# Designing a minibinder for a putative quinol monooxygenase

The target is a putative quinol monooxygenase from Actinomycetes.

Target sequence: MAMPITAMLMLYIRPECREAFIEAVGEVLLQAREEPGCLFLHAQEVVDEPGTFVLLERWRDLEEYRDVVLQQEYFKSYLELSESMYAKPRVVTVLNPVA

Starting binder, 94 residues: LEEDFKKLIEAIGDPEEVVKIYEEGLEEVLKSKNIFAAIVLQQFVRAAIEVLEPEALSRILEDRRENLPKLPASPENRERRKRLLDKAEEKLNQ

A model of the two together, with the target as the first chain:
Amino acid sequence: MAMPITAMLMLYIRPECREAFIEAVGEVLLQAREEPGCLFLHAQEVVDEPGTFVLLERWRDLEEYRDVVLQQEYFKSYLELSESMYAKPRVVTVLNPVA
Amino acid sequence: LEEDFKKLIEAIGDPEEVVKIYEEGLEEVLKSKNIFAAIVLQQFVRAAIEVLEPEALSRILEDRRENLPKLPASPENRERRKRLLDKAEEKLNQ
């Protein structure tokens, strides 16, 4: 049984890693949007807070996202590269769609 | 990454060795076609722009201009890298 998930992620990137992160997140999102289970996937930077990013994403099935998408080599490469870039842990907020 | 590369370039000291490291990194990216390796190479270039001697930097930037379209990248990242290159060349030629 499919279990769709919608989430907002707050990502806090070290200032010296900002440019590298923008390139990395752009590459991973471009590929992730091609996954059949990706309903939407957007990355923004908070106005006047360089290094603070907001990802808005929805996947058709949480288990598919966890067990297939996150296991793709391109996604693992992104996670490995970006892991050291965080100034502090990301915050994940799971959301119910209302509109 | 960039900060580590700045320290590395300064520690090496020899501009010819820095250019060789760039060339080896470029060759590896071209062979592997790995988009994330290309991002790492870009961070080395950013560091070189900040700390490398002008003559050696000029050689890297000329090579970069020629090879940038061949490297794996999204259109957005390719444009981002091109803008950096444009700025670096402009400043170097002043």
């Amino acid at each position: 049984m499919a279990m769709p998930i919608t989430a907002m992620l707050m990502l806090y990137i070290r200032p010296e890693c900002r440019e590298a992160f923008i390139e990395a997140v752009g590459e991973v999102l471009l590929q992730a949007r091609e996954e059949p289970g990706c309903l939407f996937l957007h990355a923004q930077e908070v106005v006047d807070e360089p290094g603070t990013f907001v990802l808005l994403e929805r996947w058709r099935d949480l288990e598919e996202y966890r067990d297939v998408v996150l296991q793709q080599e391109y996604f693992k490469s992104y996670l490995e590269l970006s892991e050291s870039m965080y100034a502090k842990p990301r915050v994940v907020t799971v959301l119910n769609p209302v509109a | 990454l960039e900060e580590d590369f700045k320290k590395l370039i300064e520690a090496i000291g020899d501009p010819e060795e820095v250019v060789k490291i760039y060339e080896e990194g470029l060759e590896e990216v071209l062979k592997s076609k790995n988009i994330f390796a290309a991002i790492v190479l870009q961070q080395f270039v950013r560091a070189a722009i900040e700390v490398l001697e002008p003559e050696a930097l000029s050689r890297i930037l000329e090579d970069r201009r020629e090879n940038l379209p061949k490297l794996p990248a999204s259109p957005e990242n390719r444009e981002r890298r091109k803008r950096l290159l444009d700025k670096a060349e402009e400043k170097l030629n002043q």

All structures and binding effects here are computed rather than measured, and they may be mistaken.

## Design 1

Are E3->R, I35->F and I39->S bad news for binding? Yes, very bad news in the prediction. In the starting binder, E3 touches target E16, while on helix 3, I35 meets target E27 and I39 rests against target E23, A24 and L81. The variant has no reliable placement on the target. Small, polar serine probably covers less of that partly hydrophobic patch, though the other substitutions may share the blame.

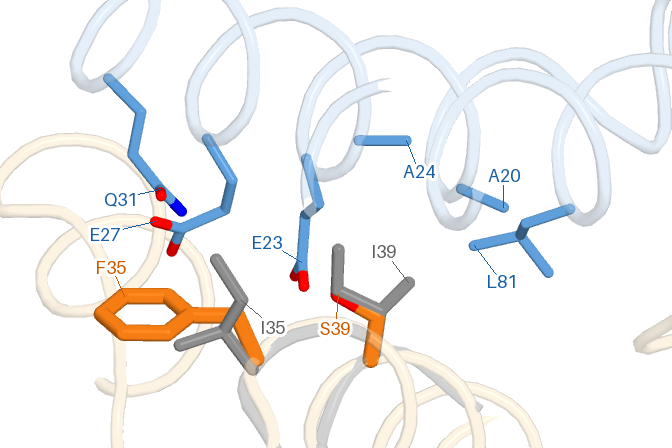
I39->S and I35->F are laid onto the starting pose near target E23, A24, E27 and L81, with old side chains gray, new ones orange and target residues blue. In every panel, a dashed line is a polar contact in that particular model; the text follows the consensus of the predictions, so the two can differ.

## Design 2

If built, would a variant with F36->Y and N77->L beat the starting binder? Probably not; it is predicted to fall far short, with no dependable pose. Binder F36 nestles among target E27, Y74, S77, Y78 and L81, where an added hydroxyl may be hard to accommodate. Binder N77, on helix 5, hydrogen-bonds to target E27 and the backbone of E23, which a leucine side chain cannot do.

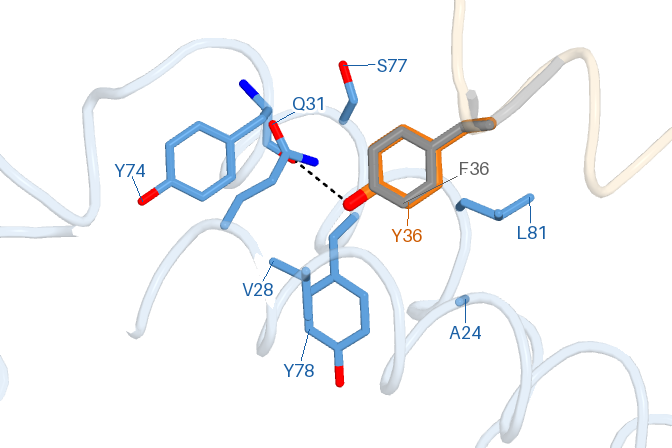
F36->Y is shown with target Y74, S77, Y78 and L81.

## Design 3

How does predicted affinity change with E2->R, Q43->E and S74->N? It rises, and this becomes the working design. On binder helix 1, E2 has no steady partner, but R2 forms a salt bridge with target E19. In the loop, N74 keeps serine's backbone hydrogen bond to target E27 and adds a second hydrogen bond and close contact there. Binder E43 touches target A20 as glutamine does, and I39 now reaches A20 too. The new polar contacts plausibly help, though no substitution is tested alone.

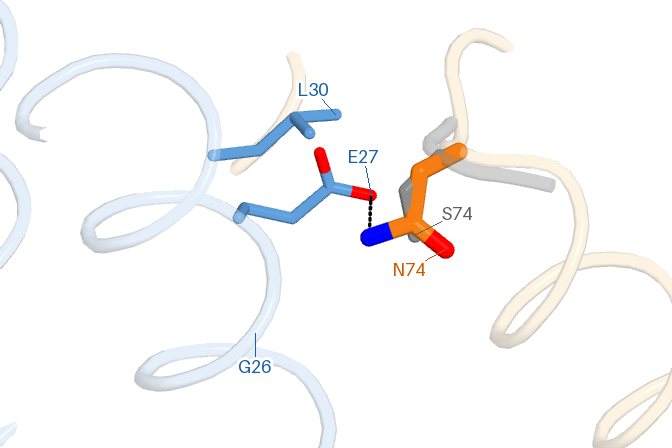
S74->N is shown with target G26, E27 and L30.

## Design 4

Is the variant with E43->F, A73->K and R80->Q going to bind worse? Yes, it is expected to bind far worse. Binder E43 lies against target A20, while A73 only grazes target E27 and R80 skims target I22 and E23. The new complex is too uncertain to read. A bulky ring may fit poorly against A20, and glutamine removes a positive charge near an acidic surface.

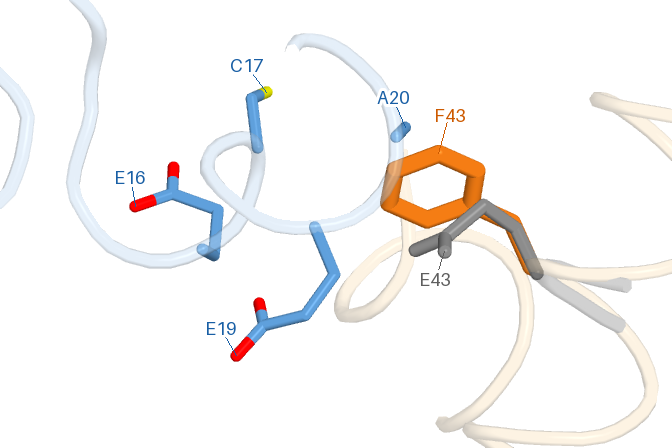
E43->F is laid onto the working design's pose near target E16, E19 and A20.

## Design 5

Do E43->A, R80->S and R81->K reduce affinity? Yes, the predicted drop is steep, and no clear binding arrangement emerges. Binder R81 leans on target E23 and forms a salt bridge with it. Lysine keeps the charge but lacks arginine's broad, flat hydrogen-bonding group. The other substitutions shorten the side chains facing target A20 and I22, so several losses may add up.

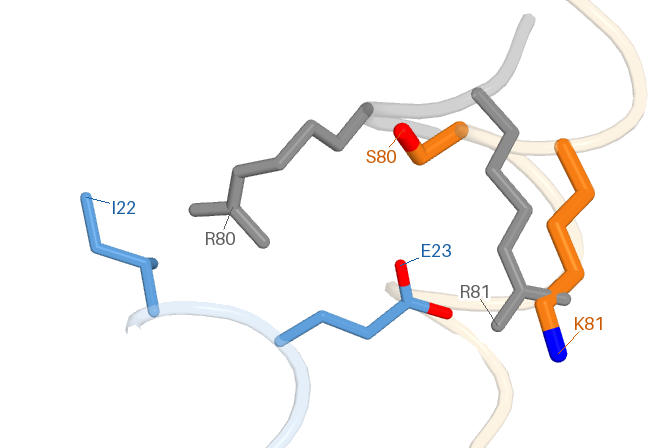
R81->K and R80->S are shown with target I22 and E23.

## Design 6

Do F36->W, N77->Q and R81->V spell trouble for binding? Yes, serious trouble is predicted, and the binder's position becomes uncertain. Tryptophan may be too large for the space binder F36 occupies beside target A24, Y78 and L81. Glutamine moves the amide of binder N77 one carbon outward, and valine cannot replace R81's salt bridge to target E23.

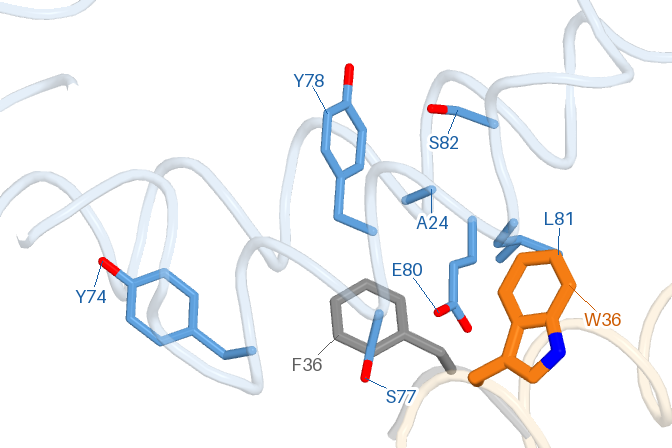
F36->W is laid onto the working design's pose among target A24, Y74, Y78 and L81.

## Design 7

Would a binder carrying E43->D, R46->K and N77->S outdo the working design? Probably not; it is modelled as much weaker, without a trustworthy pose. On helix 3, binder E43 meets target A20 and R46 meets target E19, while N77 links target E23 and E27. Each replacement is chemically similar but shorter, which suggests that reach matters as well as charge or polarity.

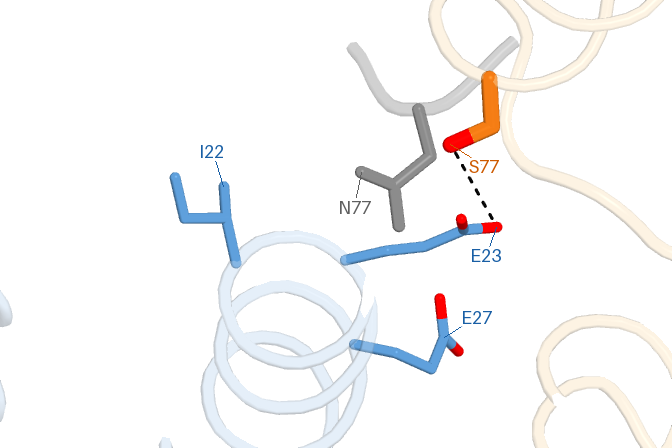
N77->S is shown with target I22, E23 and E27.

## Design 8

What happens to predicted affinity with N77->R and R81->K? It falls sharply, and the model cannot place the binder reliably. Binder N77 and R81 both engage target E23, and N77 also bonds to target E27. Arginine complements those glutamates in charge, but may be too long to reproduce asparagine's bond to the target backbone. Lysine may also weaken the neighbouring salt bridge.

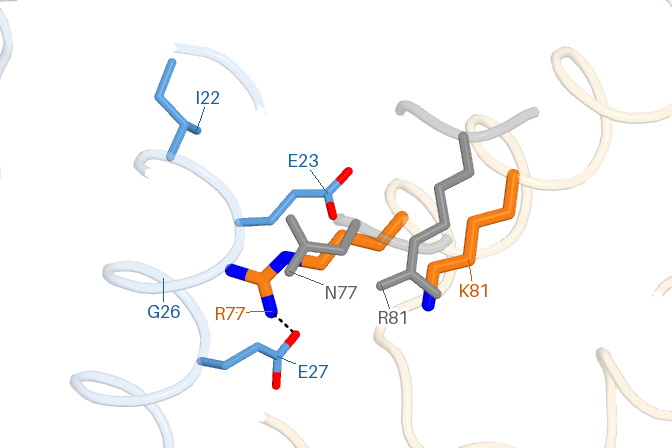
N77->R and R81->K are shown with target I22, E23, G26 and E27.

## Design 9

Will R2->D and E3->Q make the binder hold the target less tightly? Yes, much less tightly by prediction, with no convincing pose. Aspartate puts a negative charge where binder R2 pairs with target E19, and glutamine neutralizes the residue touching target E16. Repulsion is plausible but an incomplete explanation, since the starting binder docks with an acidic residue at position 2.

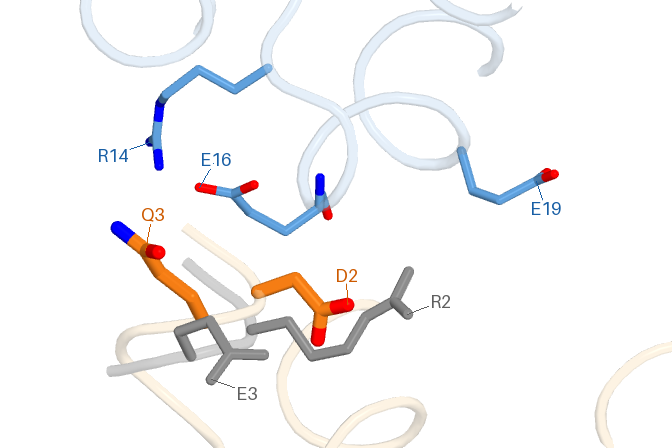
E3->Q and R2->D are shown with target R14, E16 and E19.

## Design 10

Do I35->Q, A37->L and Q42->S lower affinity? No, they raise the predicted affinity, and all are carried into the working design. On binder helix 3, Q35 touches target E27 as isoleucine does, and its amide may better suit that polar neighbour. Position 37 still has no steady target partner, and position 42 still only brushes target E23. Binder R81 loses some close contact with E23 but keeps its salt bridge. The contacts do not clearly explain the gain.

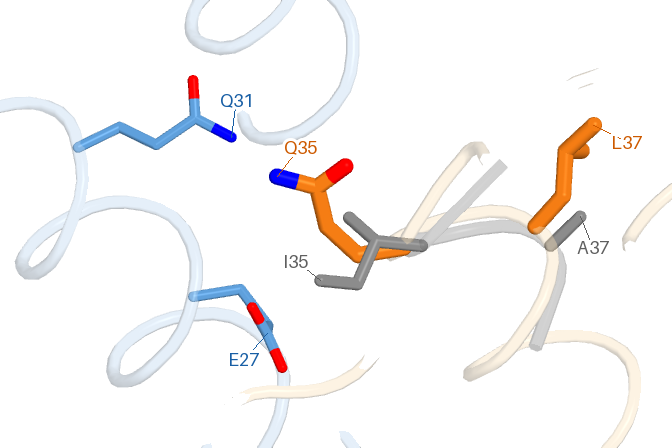
I35->Q and A37->L are shown with target E27 and Q31.

## Design 11

Are Q35->L, F36->A and E43->A unwelcome news for binding? Yes, a large loss is predicted, and the pose is unresolved. Binder Q35 contacts target E27, and E43 contacts target A20. The likeliest cause, though not an isolated one, is removing the ring of binder F36, since alanine cannot fill its space among target V28, Y74, Y78 and L81.

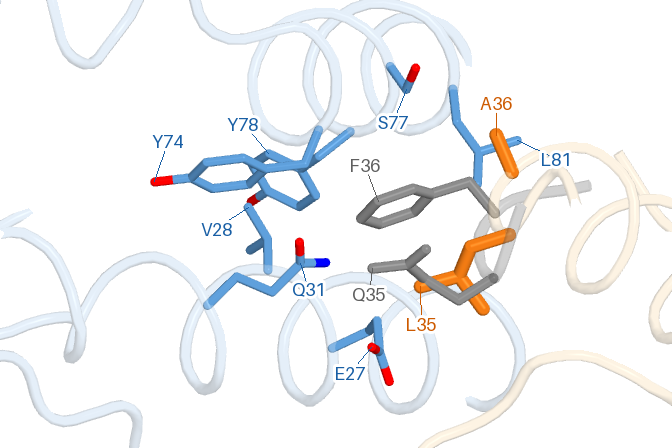
F36->A and Q35->L are shown with target E27, V28, Y74, Y78 and L81.

## Design 12

If made, would the R2->H and N77->R variant surpass the working design? Probably not; it is expected to trail far behind, and it finds no settled placement. Histidine is shorter than binder R2 and mostly uncharged, making it a poor salt-bridge partner for target E19. Arginine again displaces the asparagine bonded to target E23 and E27, so the substitution shared with design 8 comes under suspicion.

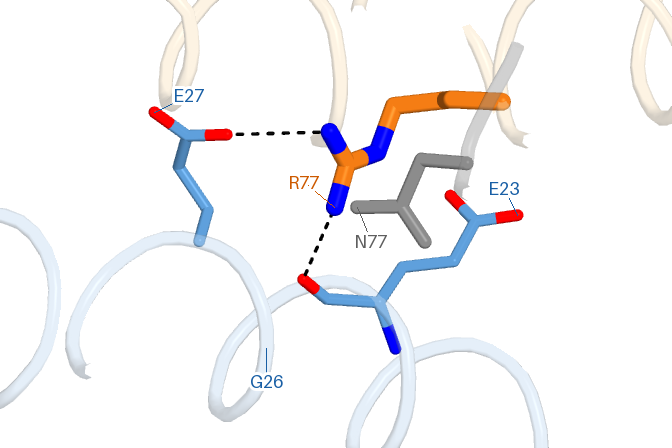
N77->R is shown with target E23, G26 and E27.

## Design 13

Which way does predicted affinity move with F36->Y, N77->H and R80->E? It plunges, leaving the docking in doubt. Tyrosine again adds a hydroxyl within the largely hydrophobic surroundings of binder F36. Histidine can hydrogen-bond, but its ring may not match the geometry of binder N77 at target E23 and E27. Glutamate at binder position 80 brings like charge close to target E23.

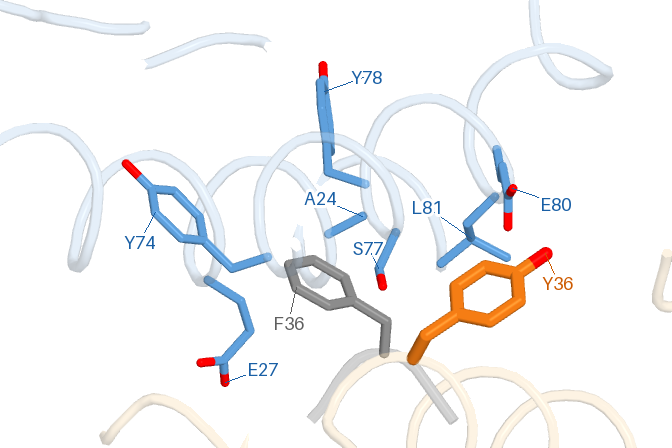
F36->Y is laid onto the working design's pose among target A24, Y74, Y78 and L81.

## Design 14

Is binding going to be weaker with E43->I and N77->P? Yes, far weaker in the model, which offers no credible pose. Isoleucine puts a branched hydrocarbon where binder E43 meets target A20. Proline removes the amide that bonds to target E23 and E27, and it may also distort binder helix 5.

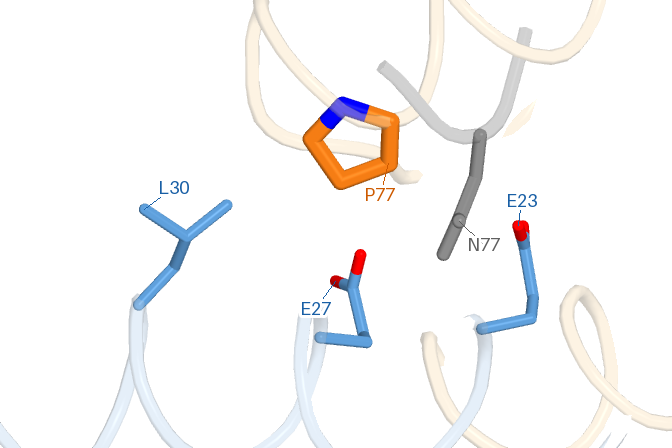
N77->P is shown with target E23, E27 and L30.

## Design 15

Do R64->Y and L84->Y cut the binder's affinity? No, predicted affinity increases, and the working design takes on both. These positions, on binder helices 4 and 5, have no steady target contact before or after. Elsewhere, binder Q35 gains a hydrogen bond to target Q31, R46 trades simple contact with target E19 for a salt bridge, and I39 loses touch with target A20. The tyrosines may act indirectly by adjusting how the binder's helices sit.

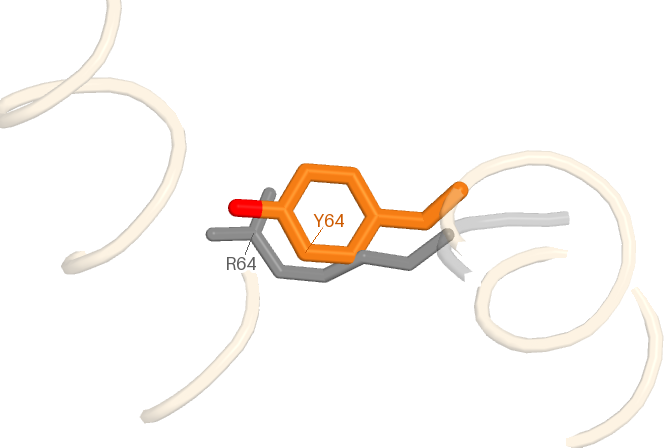
R64->Y is shown, with no target residue close enough to be drawn.

## Design 16

Would R2->E, F36->S and I49->L be bad for binding? Yes, the predicted harm is large, and no firm pose remains. Glutamate gives up binder R2's salt bridge to target E19, though it only restores the starting residue. Binder I49 has no steady target contact. Suspicion therefore falls mainly on serine, which is too small and polar to replace binder F36 against target A24, V28, Y74, Y78 and L81.

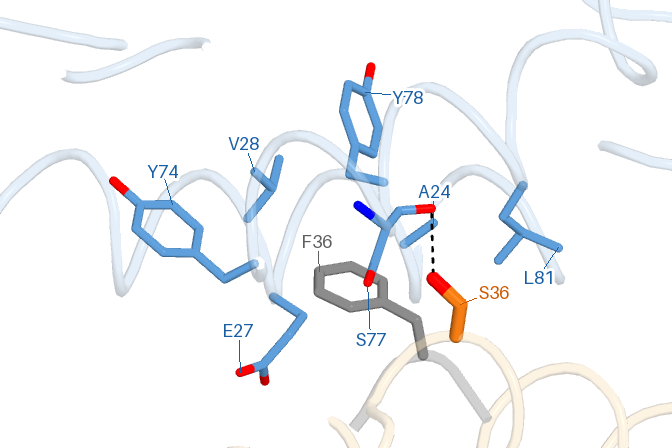
F36->S is shown with target A24, V28, Y74, Y78 and L81.

## Design 17

Supposing the E43->I and R80->L variant were built, would it beat the working design? Probably not; it is predicted to bind far worse, although its contacts can be read. Binder I43 still touches target A20, and L80 rests against target E23, which arginine only skims. Binder R46 gains a salt bridge to E23, while N74 loses a hydrogen bond to target E27. That loss and the hydrocarbon placed near acidic residues may contribute, but the contacts hardly explain so large a drop.

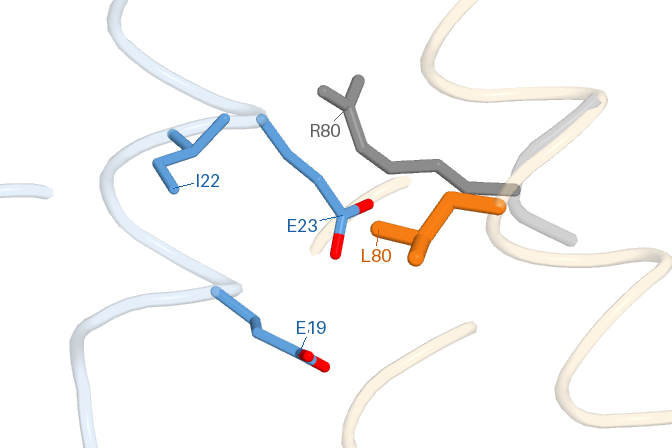
R80->L is shown with target E19, I22 and E23.

## What the predictions favor

Design 15 is the best overall, with a confidently modelled interface and far better predicted binding than the start. It carries E2->R, I35->Q, A37->L, Q42->S, Q43->E, R64->Y, S74->N and L84->Y.

Final sequence: LREDFKKLIEAIGDPEEVVKIYEEGLEEVLKSKNQFLAIVLSEFVRAAIEVLEPEALSRILEDYRENLPKLPANPENRERRKRYLDKAEEKLNQ

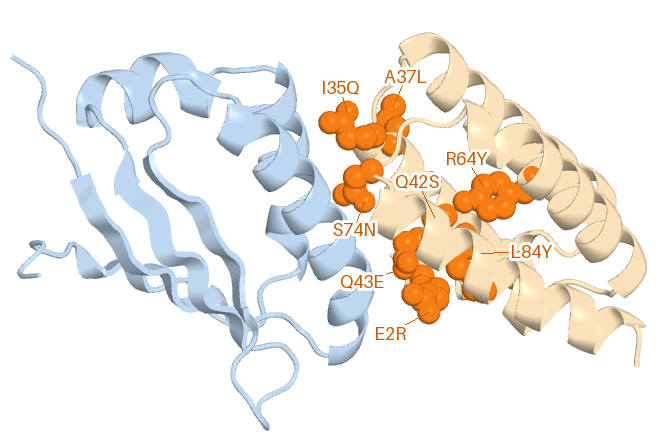
The final complex shows the target in pale blue and the binder in pale orange, with side chains that differ from the start as orange spheres.

Because substitutions always come in groups, each positional preference is an inference. The predictions favor a hydrophobic anchor on binder helix 3, with phenylalanine at 36 among target A24, V28, Y74, Y78 and L81, and isoleucine at 39 beside A24 and L81.

The target's acidic stretch calls for well-placed polar partners. Binder arginines at 2 and 46 pair with target E19, and the one at 81 pairs with E23. Binder N77 links the backbone of target E23 to E27, N74 also bonds to E27, and Q35 reaches target Q31. Binder position 43 accepts glutamate or glutamine against target A20.

The predictions argue against replacing binder F36 or N77, even with close relatives, and against swapping interface arginines for lysine. Variants that put small or hydrophobic residues at binder position 43, or remove R80, also fare poorly. Positions outside the contact surface are worth exploring, provided the aromatic anchor and its polar neighbours stay in place.